Researcher: We have a nanobody and its target, a DUF6984 domain-containing protein from Tenacibaculum, each numbered sequentially.

Target: MIREIREEEKKLIAHIVKDEIEIPKFIRELKDGGMGSISFDLNKKSIRYESLFNAEFIDSDGLLVDIELTIDEQGNLFEFDFFKVDFNKLINYPKYENLTITKCNI

Starting nanobody: QVQLVESGGGLVQPRGSLRLSCAASGFAVSFRPISWYRQAPGKEREMVSTIVGILAVTNYSDSVKGRFTISRDNAKNTVYLHMNSLKPEDTAVYYCNAGPTESYPWGQGTQVTVSS

Co-folded model of the target and the binder:
Amino acid sequence: MIREIREEEKKLIAHIVKDEIEIPKFIRELKDGGMGSISFDLNKKSIRYESLFNAEFIDSDGLLVDIELTIDEQGNLFEFDFFKVDFNKLINYPKYENLTITKCNI
Amino acid sequence: QVQLVESGGGLVQPRGSLRLSCAASGFAVSFRPISWYRQAPGKEREMVSTIVGILAVTNYSDSVKGRFTISRDNAKNTVYLHMNSLKPEDTAVYYCNAGPTESYPWGQGTQVTVSS
Repeated sequence: MIREIREEEKKLIAHIVKDEIEIPKFIRELKDGGMGSISFDLNKKSIRYESLFNAEFIDSDGLLVDIELTIDEQGNLFEFDFFKVDFNKLINYPKYENLTITKCNI
Repeated sequence: QVQLVESGGGLVQPRGSLRLSCAASGFAVSFRPISWYRQAPGKEREMVSTIVGILAVTNYSDSVKGRFTISRDNAKNTVYLHMNSLKPEDTAVYYCNAGPTESYPWGQGTQVTVSS
């Protein structure tokens, strides 16, 4: 489903990329069971090139969630992936200060 | 380009053991969730086990808890599935995958057959 990016999504991504990469207004929700993954490749015409950012956080149910922000070959945002360890829905969208950062190439 | 290659499958007797390997290239296994799935003939692919994060947090489906152990070797960029106490119902093609995203394609899988 293509929709406008939510404010909480935009705020988190903006903290990650600052002014270095444009954040698109529209995104495509991924079918991940409500874990929160989104694609910036609306027409499925780009290819993942590189991971810019990896982090983890603990959701309000105590479970680990892994996140990754990637770019395509043109340097545009590609996907923002969420993976909750039990595959259940994300309960609370994280803020930047809640992240344990494991990789940052911005 | 990212790739995951499964290996280590084979024919094994009931109550036997087997170790599967998932070798990654194009990314570090320590930075991605890695999950084992399996698909038996005529069935949908199902999650078996997952390993996530720098602390290697693990999860298992109820059908394999206590019998299977997932582990990770960051130096070899490989994830393992240690299968013990195998049963005929564990017969399937086993796949590893780096999460339910479009960024990480599925591999060919490795066949595990548990016979009498």

How does the nanobody sit?

Modeller: It lies across several target strands and nearby loops. Its P33 in CDR1 and V52 in CDR2 rest on the target's D66 and F83, while framework residues cover the target's F87. Its CDR3 reaches the target's R48 and the acidic E68, E79 and D81. All structures and binding effects here are computed, so they may be mistaken.

Researcher: What does the first round, F31D in CDR1, do?

Modeller: Predicted binding is stronger, so D31 is carried forward. The phenylalanine's packing against the target's T102 goes, but the backbone hydrogen bond to its N54 stays. Aspartate may suit this edge of the site better than a greasy ring, though no new contact of its own explains the gain.

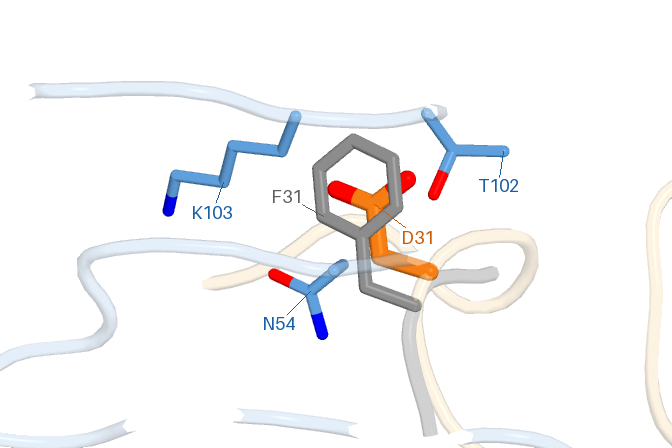
F31D beside the target's N54, T102 and K103, with the old side chain gray, the new one orange and target residues blue. Dashes in these pictures mark polar contacts in a single prediction; only those that persist from model to model count as bonds in the text.

Researcher: And Y104M, in CDR3?

Modeller: Predicted affinity decreases. The tyrosine both packs against and hydrogen-bonds to the target's R48, E68 and D81, whereas methionine only grazes R48. This charged patch seems to favor a broad ring with a polar tip.

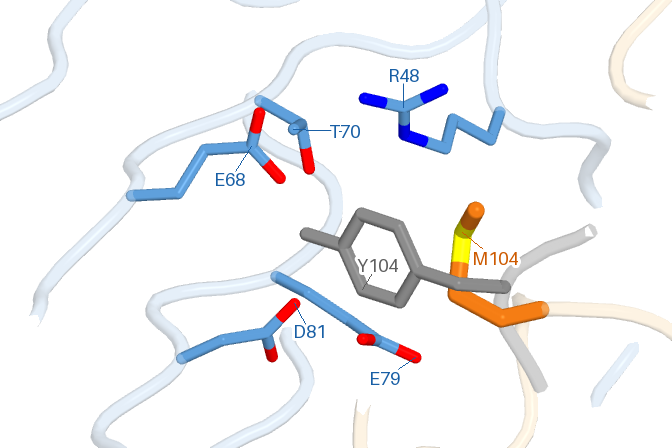
Y104M with the target's R48, E68, T70, E79 and D81.

Researcher: What about S103Y, next door?

Modeller: It is predicted to impair binding greatly. Serine hydrogen-bonds to the target's R48, and tyrosine merely leans on it. The nanobody's P100 also loses the target's D81, suggesting that the extra bulk shifts CDR3.

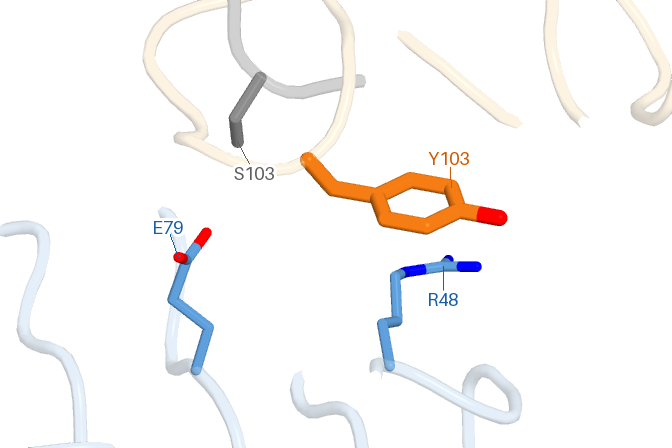
S103Y with the target's R48 and E79.

Researcher: How does P33T fare in CDR1?

Modeller: Predicted binding is much weaker. Proline sits against the target's D66 and F83, and with threonine the nanobody has no reliable placement. The proline ring may both fit that surface and hold the backbone in shape.

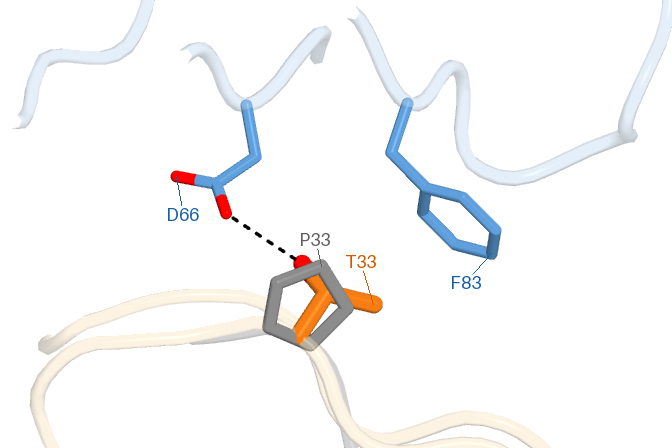
P33T with the target's D66 and F83.

Researcher: What happens with I54Y in CDR2?

Modeller: Predicted affinity falls. The backbone hydrogen bond to the target's E56 survives, but isoleucine's packing on E56 and T102 does not. A branched aliphatic side chain probably nestles against those residues better than a flat ring.

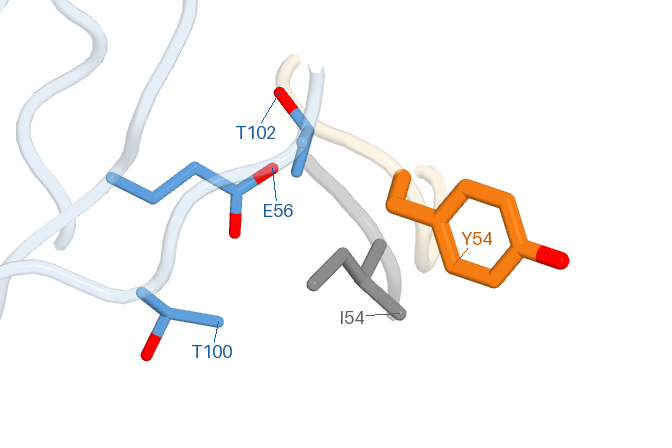
I54Y with the target's E56, T100 and T102.

Researcher: Back in CDR3, what does Y104D do?

Modeller: Predicted affinity decreases sharply, and the complex has no dependable arrangement. Aspartate removes the ring and would put negative charge near the target's E68 and D81, where repulsion is plausible.

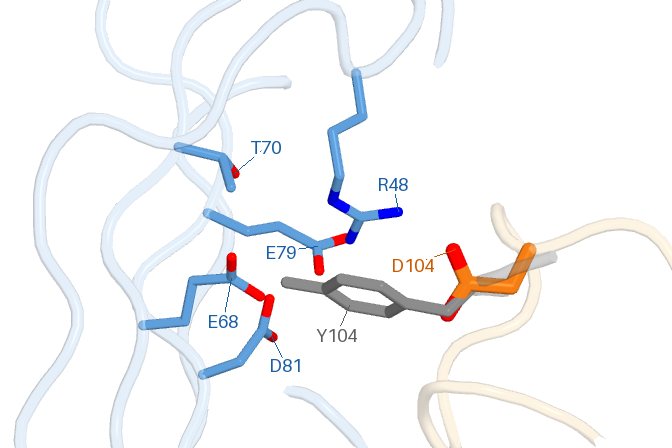
Y104D laid onto the earlier design's pose, with the target's R48, E68, T70, E79 and D81.

Researcher: And V57P, in CDR2?

Modeller: Predicted binding is far weaker. Valine lies against the target's hydrophobic L64 and V85, while proline only brushes L64. The nanobody's V52 and I54 lose packing too, so proline's constrained backbone may distort CDR2.

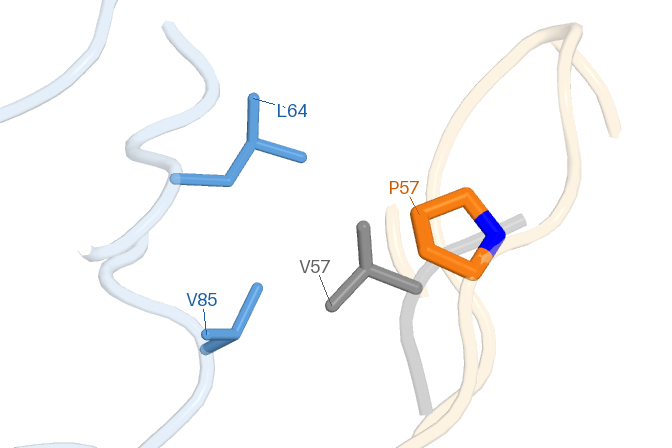
V57P with the target's L64 and V85.

Researcher: What comes of S35G, at the end of CDR1?

Modeller: This substitution is predicted to impair binding. Serine makes only glancing contact with the target's F83, and glycine has no lasting contact. That small loss explains little, but contacts also rearrange around CDR2, so serine may help support the binding surface.

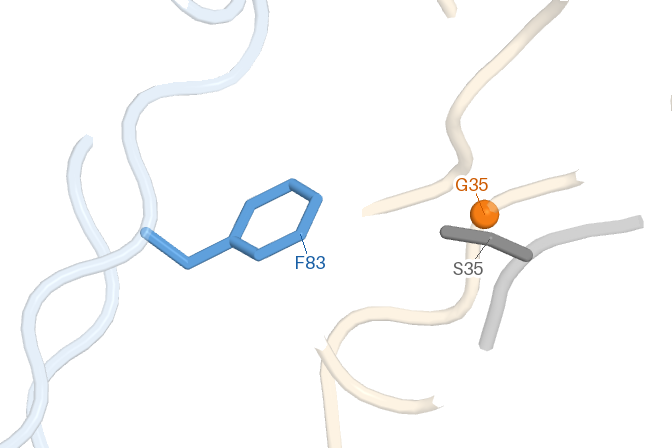
S35G with the target's F83.

Researcher: What about Y104K?

Modeller: Predicted affinity drops steeply. Lysine forms salt bridges with the target's E68 and D81, but gives up tyrosine's packing and its hold on R48. Taken with methionine and aspartate, this suggests that matching charge cannot replace the ring and its hydrogen bonding.

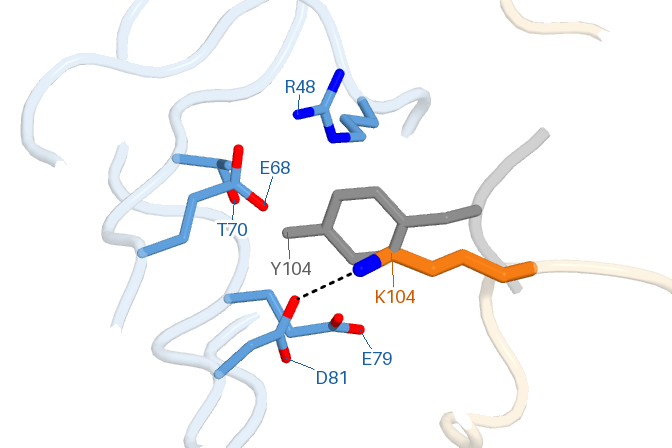
Y104K with the target's R48, E68, T70, E79 and D81.

Researcher: How does L55E in CDR2 turn out?

Modeller: It is predicted to improve binding, and the running best becomes F31D+L55E. Neither leucine nor glutamate stays in touch with the target, so contacts do not explain this. A charged residue may simply suit a position facing water.

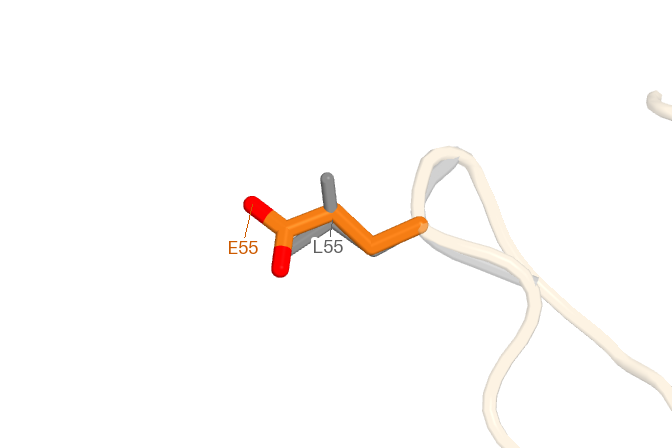
L55E, with no target residue close enough to be drawn.

Researcher: And A28T, in CDR1?

Modeller: Predicted binding is essentially unchanged, so A28 stays. Neither side chain has a persistent target contact. The backbone bond from the nanobody's D31 to the target's N54, which comes and goes between models, shows up here without an evident benefit.

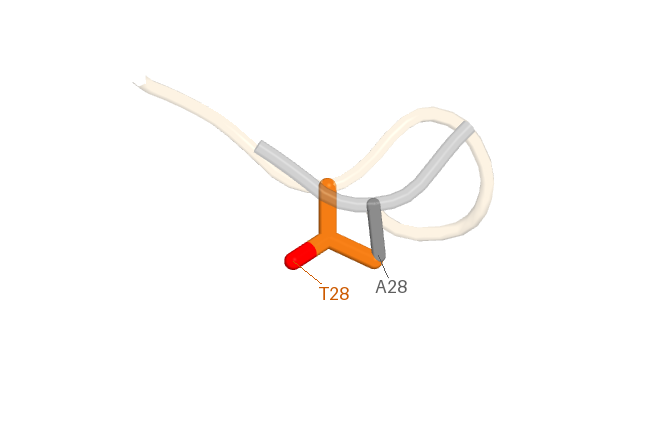
A28T, with no target residue close enough to be drawn.

Researcher: What does V52N do in CDR2?

Modeller: Predicted binding weakens greatly. Valine packs among the target's L64, D66, F83 and V85, and asparagine keeps only L64. Its amide is probably ill-suited to this largely hydrophobic patch, where it would shed water without finding good hydrogen-bond partners.

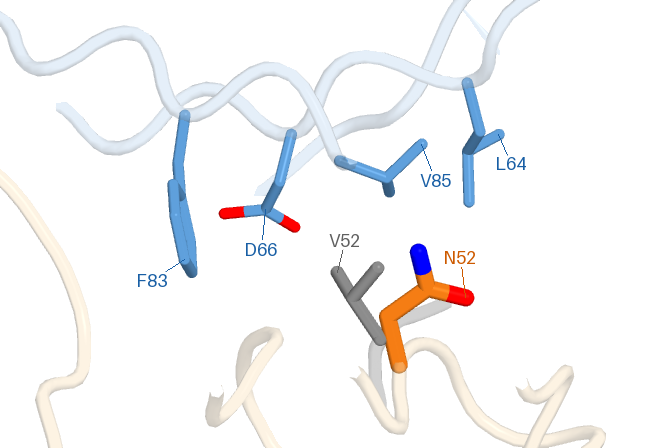
V52N with the target's L64, D66, F83 and V85.

Researcher: Returning to CDR1, what about P33M?

Modeller: Predicted affinity decreases greatly. As with threonine, proline's seat on the target's D66 and F83 gives way to an uncertain placement. Methionine is hydrophobic, so that property alone appears insufficient here.

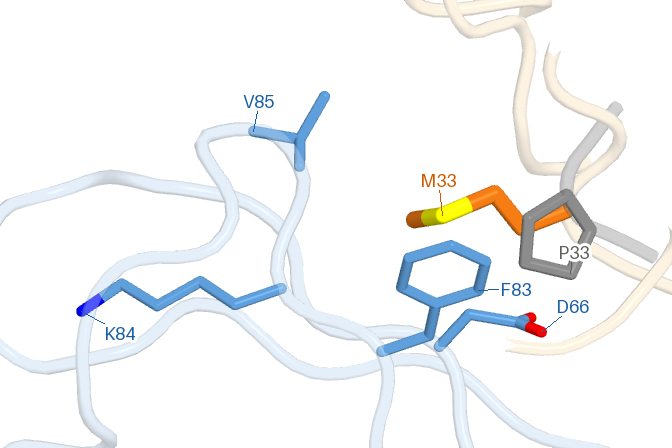
P33M with the target's D66, F83, K84 and V85.

Researcher: How does I54H compare with the running best?

Modeller: Its predicted binding is weaker. Like tyrosine, histidine keeps the backbone bond to the target's E56 but loses the packing on E56 and T102, again pointing to isoleucine's shape. The nanobody's E55 also comes near the target's like-charged E56, which may add to the cost.

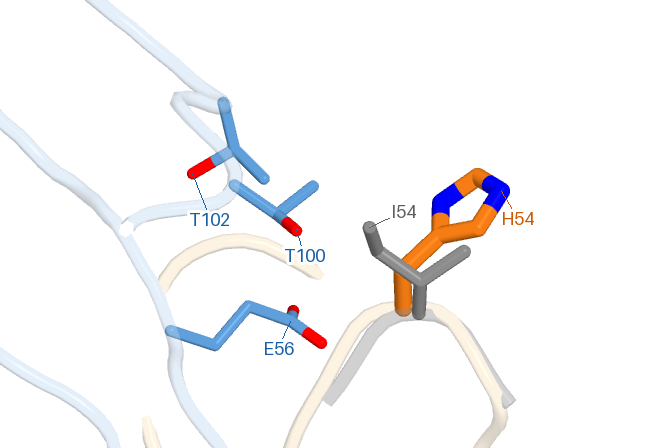
I54H with the target's E56, T100 and T102.

Researcher: And P33Y?

Modeller: It is predicted to impair binding severely. No convincing arrangement replaces the one with proline on the target's D66 and F83. Small polar, flexible hydrophobic and aromatic replacements all behave alike, which suggests a need for proline's particular geometry.

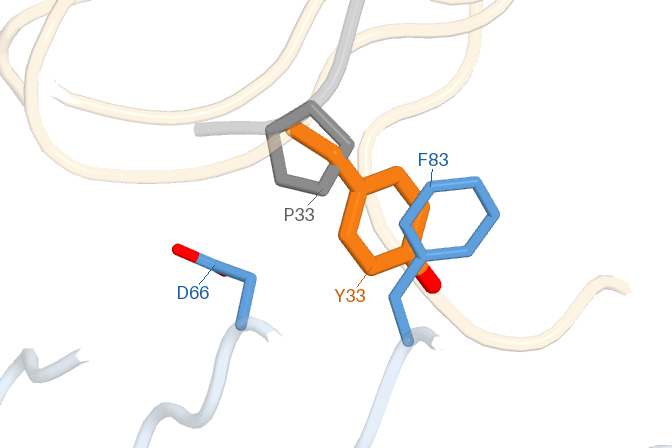
P33Y with the target's D66 and F83.

Researcher: What happens with S103R in CDR3?

Modeller: Predicted affinity decreases. Arginine reaches widely, forming salt bridges with the target's E79 and D81, a hydrogen bond to its S37 and packing on its L30. But serine's bond to the target's R48 becomes a close approach of like charges, and the nanobody's Y104 loses its own bond to R48. As with tyrosine at 103, a large side chain seems to disturb the hydrogen bonding there.

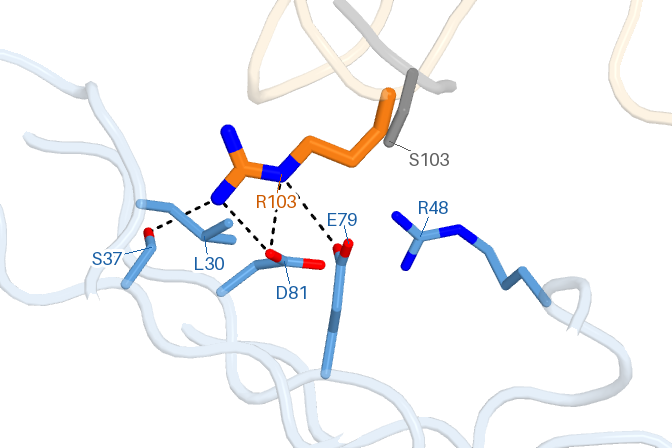
S103R with the target's L30, S37, R48, E79 and D81.

Researcher: What does T50F do in CDR2?

Modeller: Predicted binding is stronger, and F50 joins the running best. Threonine touches only the target's F83, whereas phenylalanine spreads across F83, V85 and F87. Covering this hydrophobic patch probably outweighs the losses: the nanobody's V52 leaves the target's L64 and V85, and its Y104 no longer hydrogen-bonds to the target's E68.

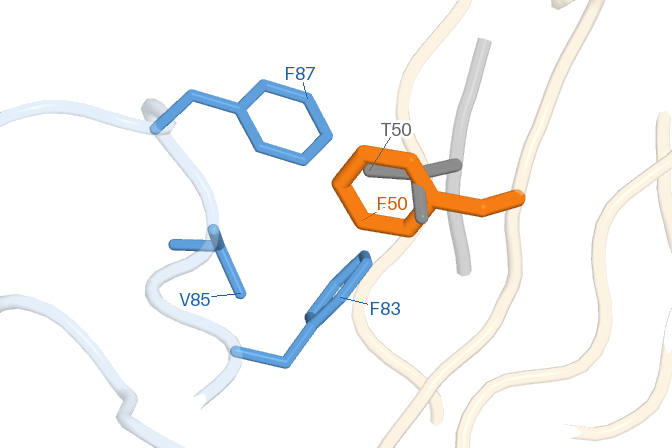
T50F with the target's F83, V85 and F87.

Researcher: Which design is best overall?

Modeller: It is F31D+T50F+L55E, with much stronger predicted binding than the start and a confidently modelled interface.

Final nanobody: QVQLVESGGGLVQPRGSLRLSCAASGFAVSDRPISWYRQAPGKEREMVSFIVGIEAVTNYSDSVKGRFTISRDNAKNTVYLHMNSLKPEDTAVYYCNAGPTESYPWGQGTQVTVSS

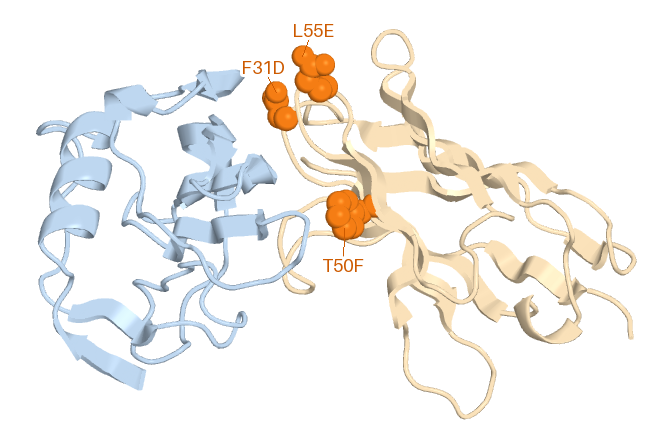
The whole final complex, with the target pale blue, the nanobody pale orange and the side chains that differ from the start as orange spheres.

Researcher: So what does this target want from a binder?

Modeller: The predictions favor hydrophobic cover for the target's L64, F83, V85 and F87, supplied by the nanobody's aromatic F50 and compact V52 and V57. They favor proline at nanobody position 33, against the target's D66 and F83, and isoleucine at 54, against its E56 and T102. Around the target's R48, E68 and D81, they prefer a small hydrogen-bonding serine at nanobody position 103 and tyrosine at 104. Acidic residues suit the nanobody's peripheral positions 31 and 55, for reasons that remain unclear.

In the nanobody, the predictions argue against replacing P33, or placing an amide at 52, aromatic rings at 54, proline at 57, glycine at 35 or bulk at 103. They also discourage trading the fit of S103 or Y104 for salt bridges, however inviting the target's acidic residues look.